# Reading a minibinder against a strand and a helix of replication factor A protein 3

The surface covered here lies mostly near the C-terminus of a putative replication factor A protein 3 from fleas (Pulicidae). A helix and a short strand sit side by side, displaying aromatic and aliphatic side chains with charged residues around the rim. The binder is a 64-residue miniprotein.

Target sequence: MTVKKANGAYMRTCNGMVSLTGLVNNVDSSGRYLNIETTDKINVKVVLNEPLSEALHGWVEIVGQPMGKDTINCSQYVIIQAEKDAEEFDVKAYNYLVHLLNNAHDAFLFEP

Starting binder: HNFARRIERGGFTFDVTADRKLIEIRPIDDPGRVFRIRFKRPIAPEKVEPIVAALALLAADELR

Modelled complex:
């Protein structure tokens, strides 16, 4: 199952499931929404399938369906780095990867 | 293949061919696993390091 890697800007143009990486700002008081800042500095609201009962911190990958402006319905998430040290996650490389995959997807291919 | 450059990043080695059209990616702890990415046009020399940095993130997500 292949989902398209996105940042905030490219998520706005995607019509299907995406993988979106961002730094957690907070979980709302209901535990039903996660607010993240993407690698390109866009605040995105994440609608969770299950309410969180505890705080979530650090870098996360959100796999889900974009919904309108800067909102994503989360199917699943993965904690990439629980520490809040932004220097451990290479946001510049991530944004470049998103650029390559979205603007040059016919420029290269995997070979077995 | 004629490899001219090796870069280690993110737990992987990236072997770049002299013509810069192929990158072979191997986990450092499992070098028998090889993944190949072939480019339709040669990678510009100054773009090799940024591309490897981006591919290291892809490899960590796809090849772990």
């Amino acid at each position: 199952m292949t989902v398209k890697k996105a940042n905030g800007a490219y998520m706005r143009t995607c019509n299907g499931m995406v993988s979106l990486t961002g730094l957690v700002n907070n979980v709302d008081s209901s535990g039903r929404y996660l607010n993240i800042e993407t690698t390109d500095k866009i605040n995105v609201k994440v609608v969770l399938n299950e309410p969180l009962s505890e705080a979530l911190h650090g870098w996360v990958e959100i796999v889900g369906q974009p919904m309108g402006k800067d909102t994503i319905n989360c199917s699943q998430y993965v904690i990439i780095q629980a520490e809040k040290d932004a220097e451990e996650f290479d946001v510049k490389a991530y944004n470049y990867l998103v650029h390559l995959l979205n603007n040059a997807h016919d420029a290269f291919l995997f070979e077995p | 293949h004629n490899f001219a450059r090796r870069i280690e990043r993110g737990g992987f080695t990236f072997d770049v061919t002299a013509d810069r059209k192929l990158i072979e990616i191997r986990p450092i702890d499992d070098p028998g696993r090889v993944f190949r990415i072939r480019f339709k046009r040669p990678i510009a020399p100054e773009k090799v390091e940024p591309i490897v940095a981006a591919l290291a993130l892809l490899a960590a997500d796809e090849l772990r």

Every structure and every binding outcome below is a computer prediction, not a measurement.

At the start, the binder's fourth strand runs alongside the target's strand, with binder R36, R38 and K40 making backbone hydrogen bonds to target E111, L109 and A107. The binder's helix lies across target A93, Y94, Y96 and L97. At the edges, binder R9 forms a salt bridge with target D90, and binder D61 forms one with target K5.

Each mutant is built on the incumbent, the best design so far, and compared with it. All substitutions are in the binder.

## The paired strands

What does I37V do in the binder's fourth strand? The prediction hardly moves. Isoleucine rests against target F108 and F110, and valine, one carbon smaller, reaches both as well. Each is a β-branched residue well suited to a strand, so the extra carbon seems dispensable. The starting design remains the incumbent.

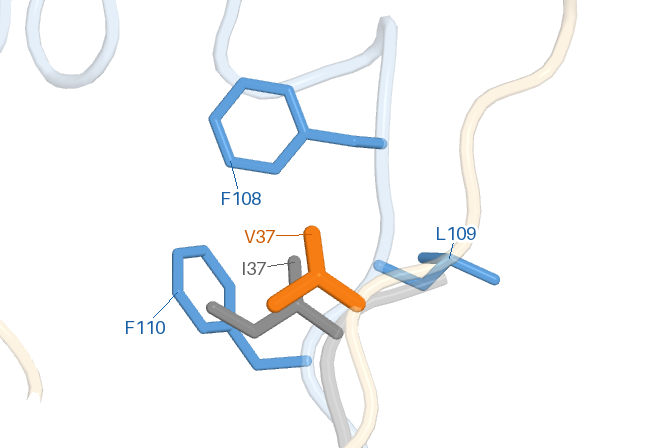
Binder I37V beside target F108, L109 and F110, with the old side chain in gray, the new one in orange and target residues in blue. Each close-up shows one of several predicted models, with close polar atoms joined by dashes; some don't hold up in repeat predictions, and the text doesn't count them.

How does the binder fare with I37L in the strand, K40L in the loop after it and L57D in the helix? It comes out far behind in the prediction, with no reliable placement on the target, and is dropped. In the incumbent, I37 meets the target's two phenylalanines, K40 hydrogen-bonds to the backbone of target D106 and A107, and L57 lies against target A93 and Y94. Aspartate is a natural suspect, since burying a charge is costly, but the three substitutions cannot be separated.

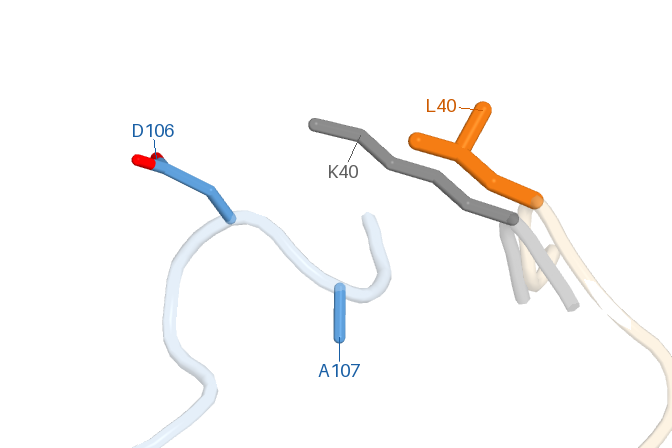
Binder K40L near target D106 and A107, with the mutant overlaid on the earlier design's pose.

What about valines at both ends of that stretch, R36V and K40V? Predicted affinity stays about level, so neither is kept. The backbone hydrogen bonds to target E111 and A107 survive, as bonds that need no particular side chain can. V40 gives up lysine's contacts with target D106, while V36 now leans on target E111 and binder R38 stops doing so.

Farther off, binder A54 loses touch with target Y96, and binder F35 reaches target F110. Binder R64 gains a salt bridge to target E61 but also nears the like charge of target K5. These shifts may roughly cancel.

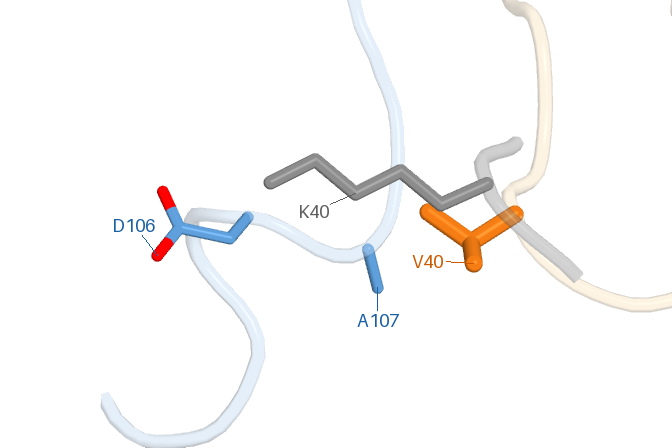
Binder K40V beside target D106 and A107.

## The helix and its neighbours

What happens with L57I alone, in the binder's helix? The modelled interaction gets stronger, and this mutant becomes the incumbent. Leucine touches target A93 and Y94; isoleucine holds both and adds target L97. The two side chains are isomers, so the gain presumably comes from shape: branching nearer the backbone seems to fit this hydrophobic patch more closely.

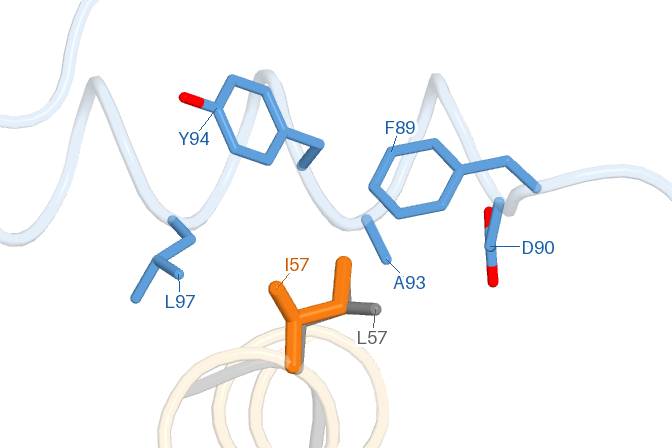
Binder L57I among target F89, D90, A93, Y94 and L97.

Does I37V behave differently now that I57 is in place? No, predicted binding is again about the same. Valine preserves isoleucine's contacts with target F108 and F110, and the incumbent stands.

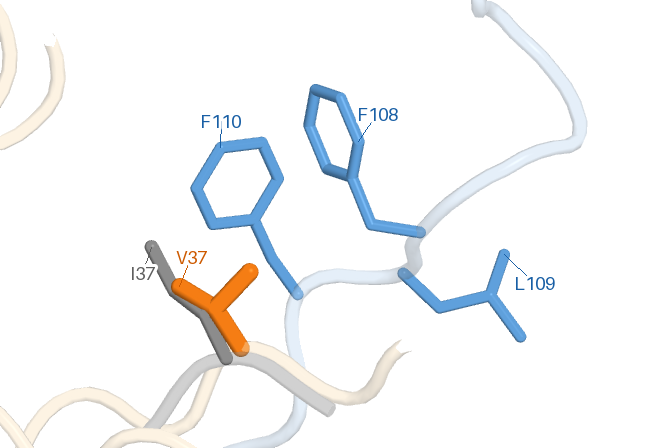
Binder I37V next to target F108, L109 and F110.

What does V48I do, early in the binder's helix? It leaves the prediction essentially unchanged and is not adopted. Neither side chain makes lasting contact with the target, so the added carbon has no obvious way to contribute.

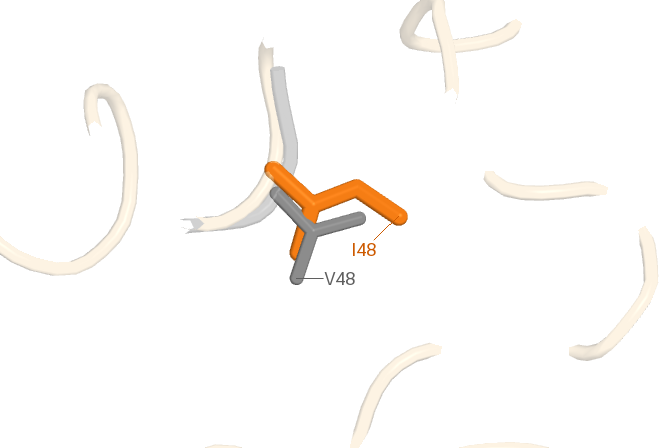
Binder V48I, with no target residue close enough to draw.

How do two methionines in the helix, I51M and A54M, perform? They bring a large predicted loss and are discarded. Before the change, binder I51 sits against target Y96, and A54 against Y96 and L97. Afterward the model finds no convincing complex. Alanine often marks a place where two helices approach closely, and a long side chain there could push them apart, although the change at 51 may also be responsible.

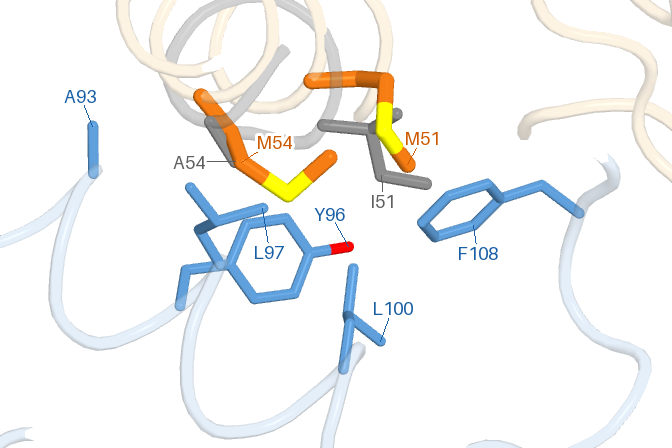
Binder I51M and A54M with target A93, Y96, L97, L100 and F108.

And a pair of valines in the same helix, P50V and A53V? Predicted affinity falls sharply, and the incumbent stays. Binder P50 normally rests on target Y96, while A53 only grazes target D90 and A93; the mutant has no trustworthy pose to compare. Valine is a poor helix former and is bulkier than alanine, so either distortion or crowding is plausible.

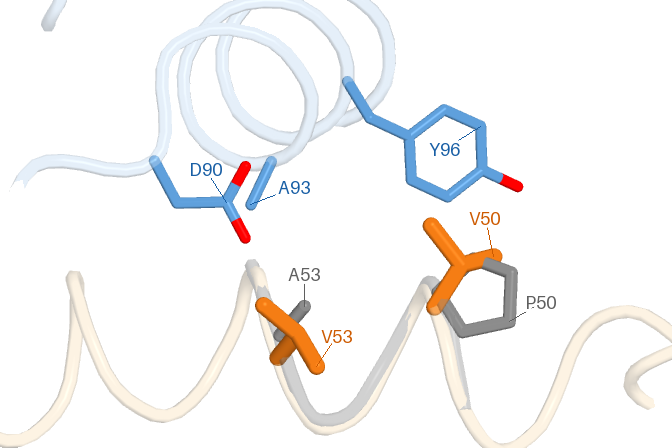
Binder P50V and A53V near target D90, A93 and Y96.

## The binder's tail and the hydrophobic centre

What follows from R64M, at the binder's C-terminus? The mutant comes out behind in the prediction and is set aside. In the incumbent, R64 forms a salt bridge with target E61. Methionine is long but uncharged, and it finds no stable partner on the target. With just one substitution involved, the lost charge pair is the likely cause.

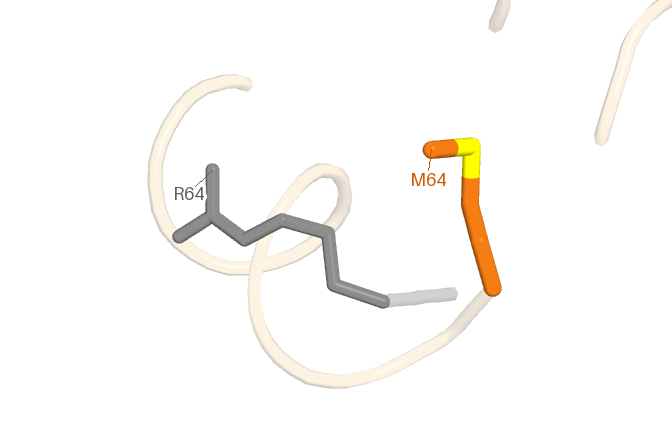
Binder R64M, with the old binder overlaid on the new pose and no target residue near enough to draw.

What comes of combining R38M in the strand, K40R in the loop and A54E in the helix? The modelled interaction gets much weaker, with no dependable docking, and none of the three is retained. R38M removes the charge that pairs with target E111. K40R keeps a positive charge beside target D106 and A107. A54E puts a carboxylate where a methyl group meets target Y96 and L97. The first and third look more disruptive, but that is a chemical inference.

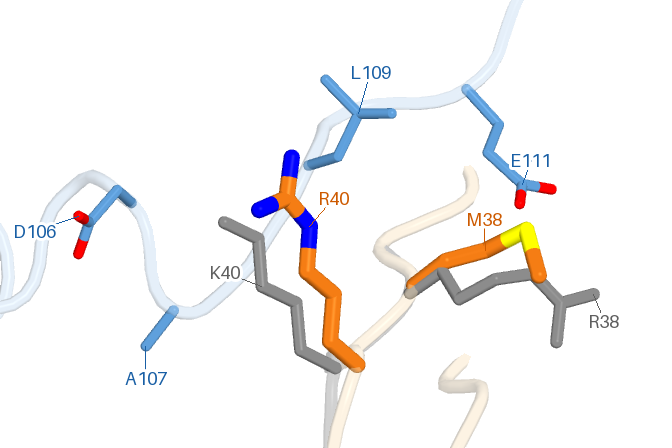
Binder R38M and K40R near target D106, A107, L109 and E111, with the mutant superimposed on the earlier design's pose.

How does L58M play out, one step along from I57? The prediction shows neither gain nor loss, so leucine stays. Methionine covers target L97 and F110 just as leucine does, suggesting that either hydrophobic shape will serve. Nearby, binder D61 stops packing against target K5, with no evident cost.

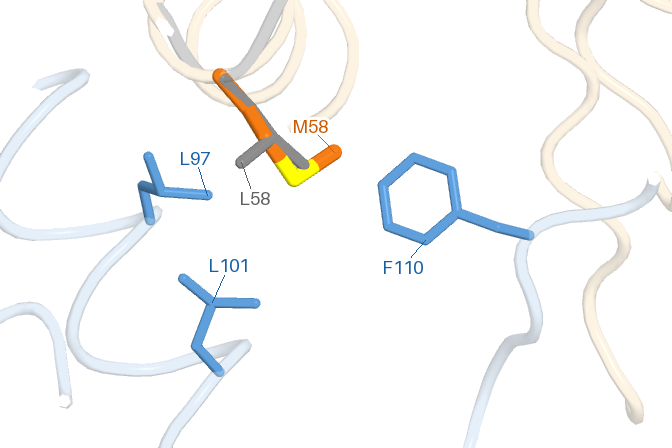
Binder L58M beside target L97, L101 and F110.

## Along the length of the helix

What do K47Q, L55F and D61S do together, spread along the binder's helix? Predicted affinity rises, and all three pass into the new incumbent. L55 has no consistent target contact, whereas F55 reaches target L97, L100, F108 and F110, spanning the target's helix and strand. S61 replaces aspartate's salt bridge to target K5 with a hydrogen bond. Q47, like the lysine before it, only brushes target Y96.

An aromatic ring settling among leucines and phenylalanines is an appealing explanation, but this mutant does not isolate it.

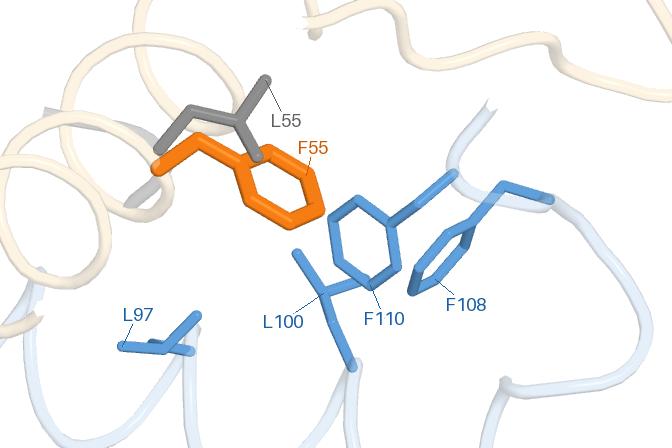
Binder L55F among target L97, L100, F108 and F110.

Where does the design land with F39M in the strand plus A54E and E62Q in the helix? It lands far behind in the prediction and is not pursued. The model cannot place it with confidence. In the incumbent, F39 lies against target F108, A54 meets target Y96 and L97, and E62 has no regular partner on the target.

Every mutant that enlarges A54 has now shown a large predicted loss. That fits a tight, nonpolar site, though each carries other substitutions too, here including the loss of an aromatic ring.

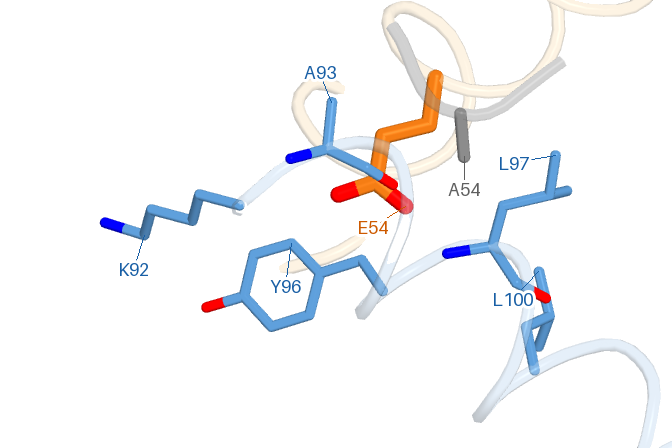
Binder A54E near target K92, A93, Y96, L97 and L100.

What is the effect of E46S, near the start of the helix? Predicted binding holds steady, and the incumbent is unchanged. Neither glutamate nor serine engages the target, so removing this charge appears to matter little to the interface.

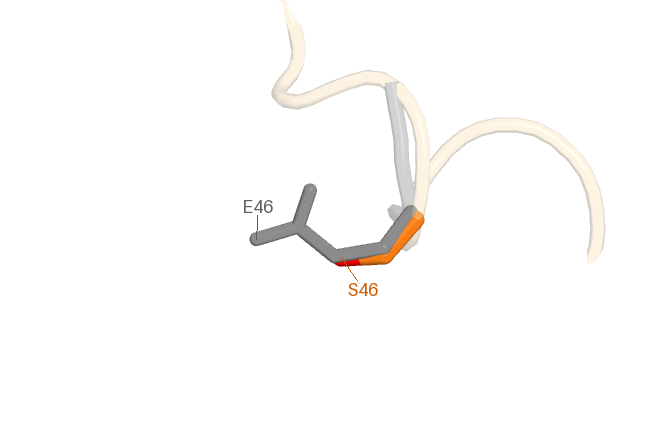
Binder E46S, with no target residue within drawing range.

Does V48I act differently in the present incumbent? It is another draw in the prediction. Isoleucine, like valine, stays clear of the target, and V48 is retained.

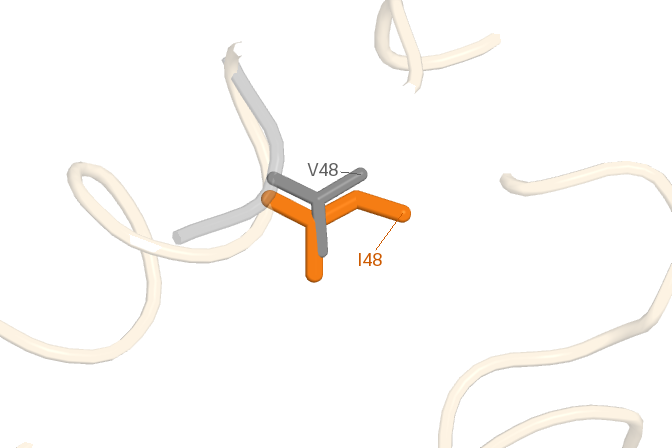
Binder V48I, shown without target residues because none lies close enough.

What if I37V and E46S are made together? The modelled interaction is about as strong as before, and the pair is left behind. V37 still touches target F108 and F110, and S46 remains out of contact. Binder F55 slips away from target L100, a contact that seems to count for little here.

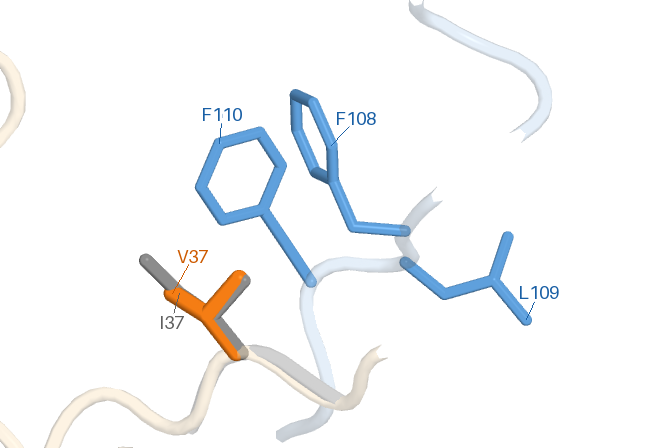
Binder I37V alongside target F108, L109 and F110.

## Around target F110

How does the binder respond to I37V with F55V and E62Y in the helix? Predicted affinity is roughly unchanged, so the incumbent holds. V37 keeps its usual partners, but V55 loses all of phenylalanine's target contacts. Meanwhile Y62 settles on target F110 and P112, which glutamate did not, and binder F35 joins it on both.

Binder R36 also loses a hydrogen bond to the backbone of target P112, binder A54 leaves target Y96, and binder R64 approaches the positive target K5. New aromatic packing may offset the losses. In this combination, at least, F55 is not essential.

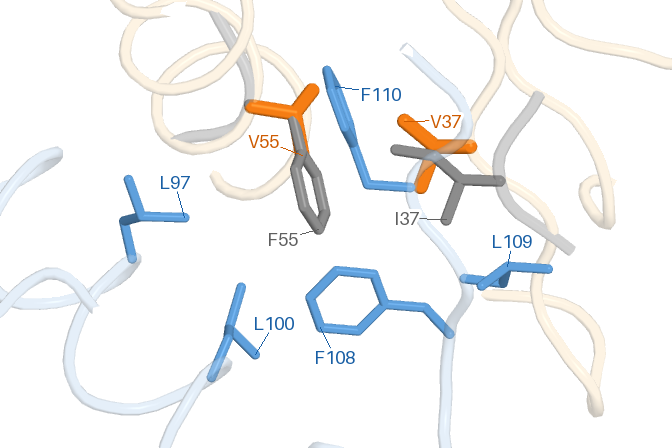
Binder I37V and F55V with target L97, L100, F108, L109 and F110.

What do A53P and E62I, both in the helix, produce? The result is a predicted loss, and neither is carried forward. The substituted positions show little change: P53 skims target D90 and A93 as alanine does, and I62 makes no lasting contact. However, binder P50 parts from target Y96, and binder F55 from target F110. Proline lacks the backbone NH that a helix uses for hydrogen bonding, so it may bend the helix and shift those neighbours.

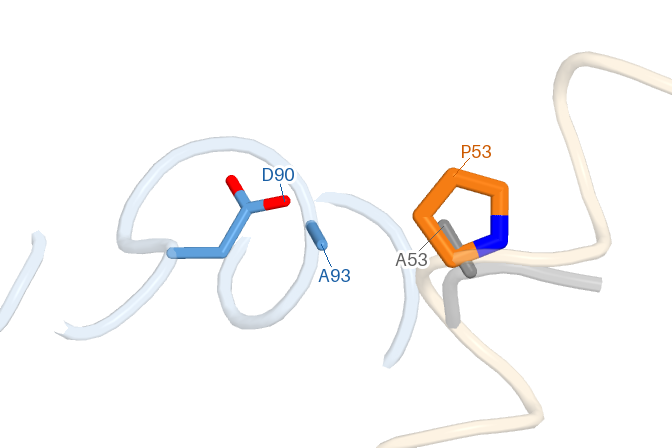
Binder A53P beside target D90 and A93.

What about I28K, in a binder loop, together with A59V in the helix? This mutant comes out ahead in the prediction and takes over as incumbent. Position 28 stays off the target with either residue, while V59 reaches target F110, which alanine did not. Binder F35 also picks up target F110 and P112, and binder L58 adds target L101.

In exchange, binder I37 leaves target F110, binder A54 leaves target Y96, and binder R36 loses its hydrogen bond to target P112. Closer packing around F110 is a reasonable reading, but an indirect effect of K28 cannot be excluded.

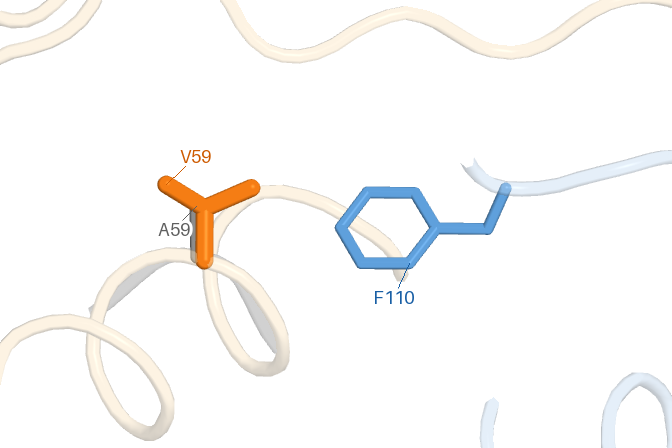
Binder A59V next to target F110.

## What this surface asks of a binder

The best design overall carries I28K, K47Q, L55F, L57I, A59V and D61S. Its modelled interface is confident, and it comes out far ahead of the starting binder in the prediction.

Final binder: HNFARRIERGGFTFDVTADRKLIEIRPKDDPGRVFRIRFKRPIAPEQVEPIVAAFAILVASELR

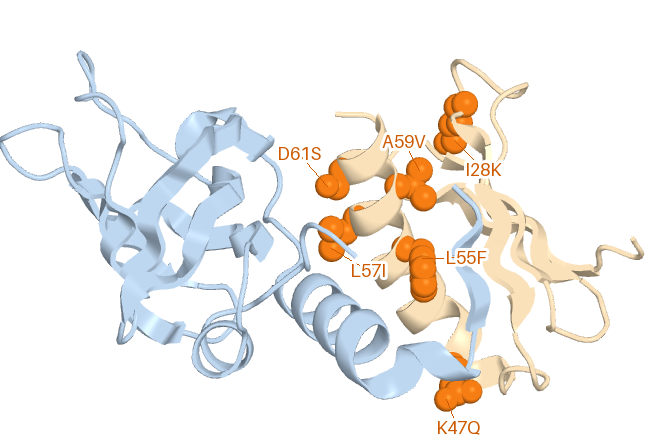
The whole final complex, with the target in pale blue, the binder in pale orange and side chains that differ from the start as orange spheres.

The predictions favor a binder that pairs with the target's strand and covers the hydrophobic surface next to it. Binder positions 36, 38 and 40 supply the backbone hydrogen bonds, and valine is tolerated at 36 and 40 together. Position 37 accepts isoleucine or valine against target F108, with binder F39 alongside.

In the helix, the clearest preference is for isoleucine over leucine at 57, against target A93, Y94 and L97. Position 58 takes leucine or methionine. Binder F35, F55, L58 and V59 gather around target F110 in the best design, although the individual worth of F55 and V59 is unresolved.

At the rim, the predictions favor arginine at 64 to pair with target E61. The best design also keeps binder R9 with target D90 and binder R38 with target E111, and offers serine at 61 to target K5. The changes tried at binder 46 and 48, away from the target, make little difference.

The changes to avoid are removing the charge at 64 and, on evidence from combined substitutions only, enlarging A54, putting aspartate at 57, or placing valine or proline at 53. Mutants that replace R38, F39, P50 or I51 also fare badly in the predictions, so those residues are safest left as they are.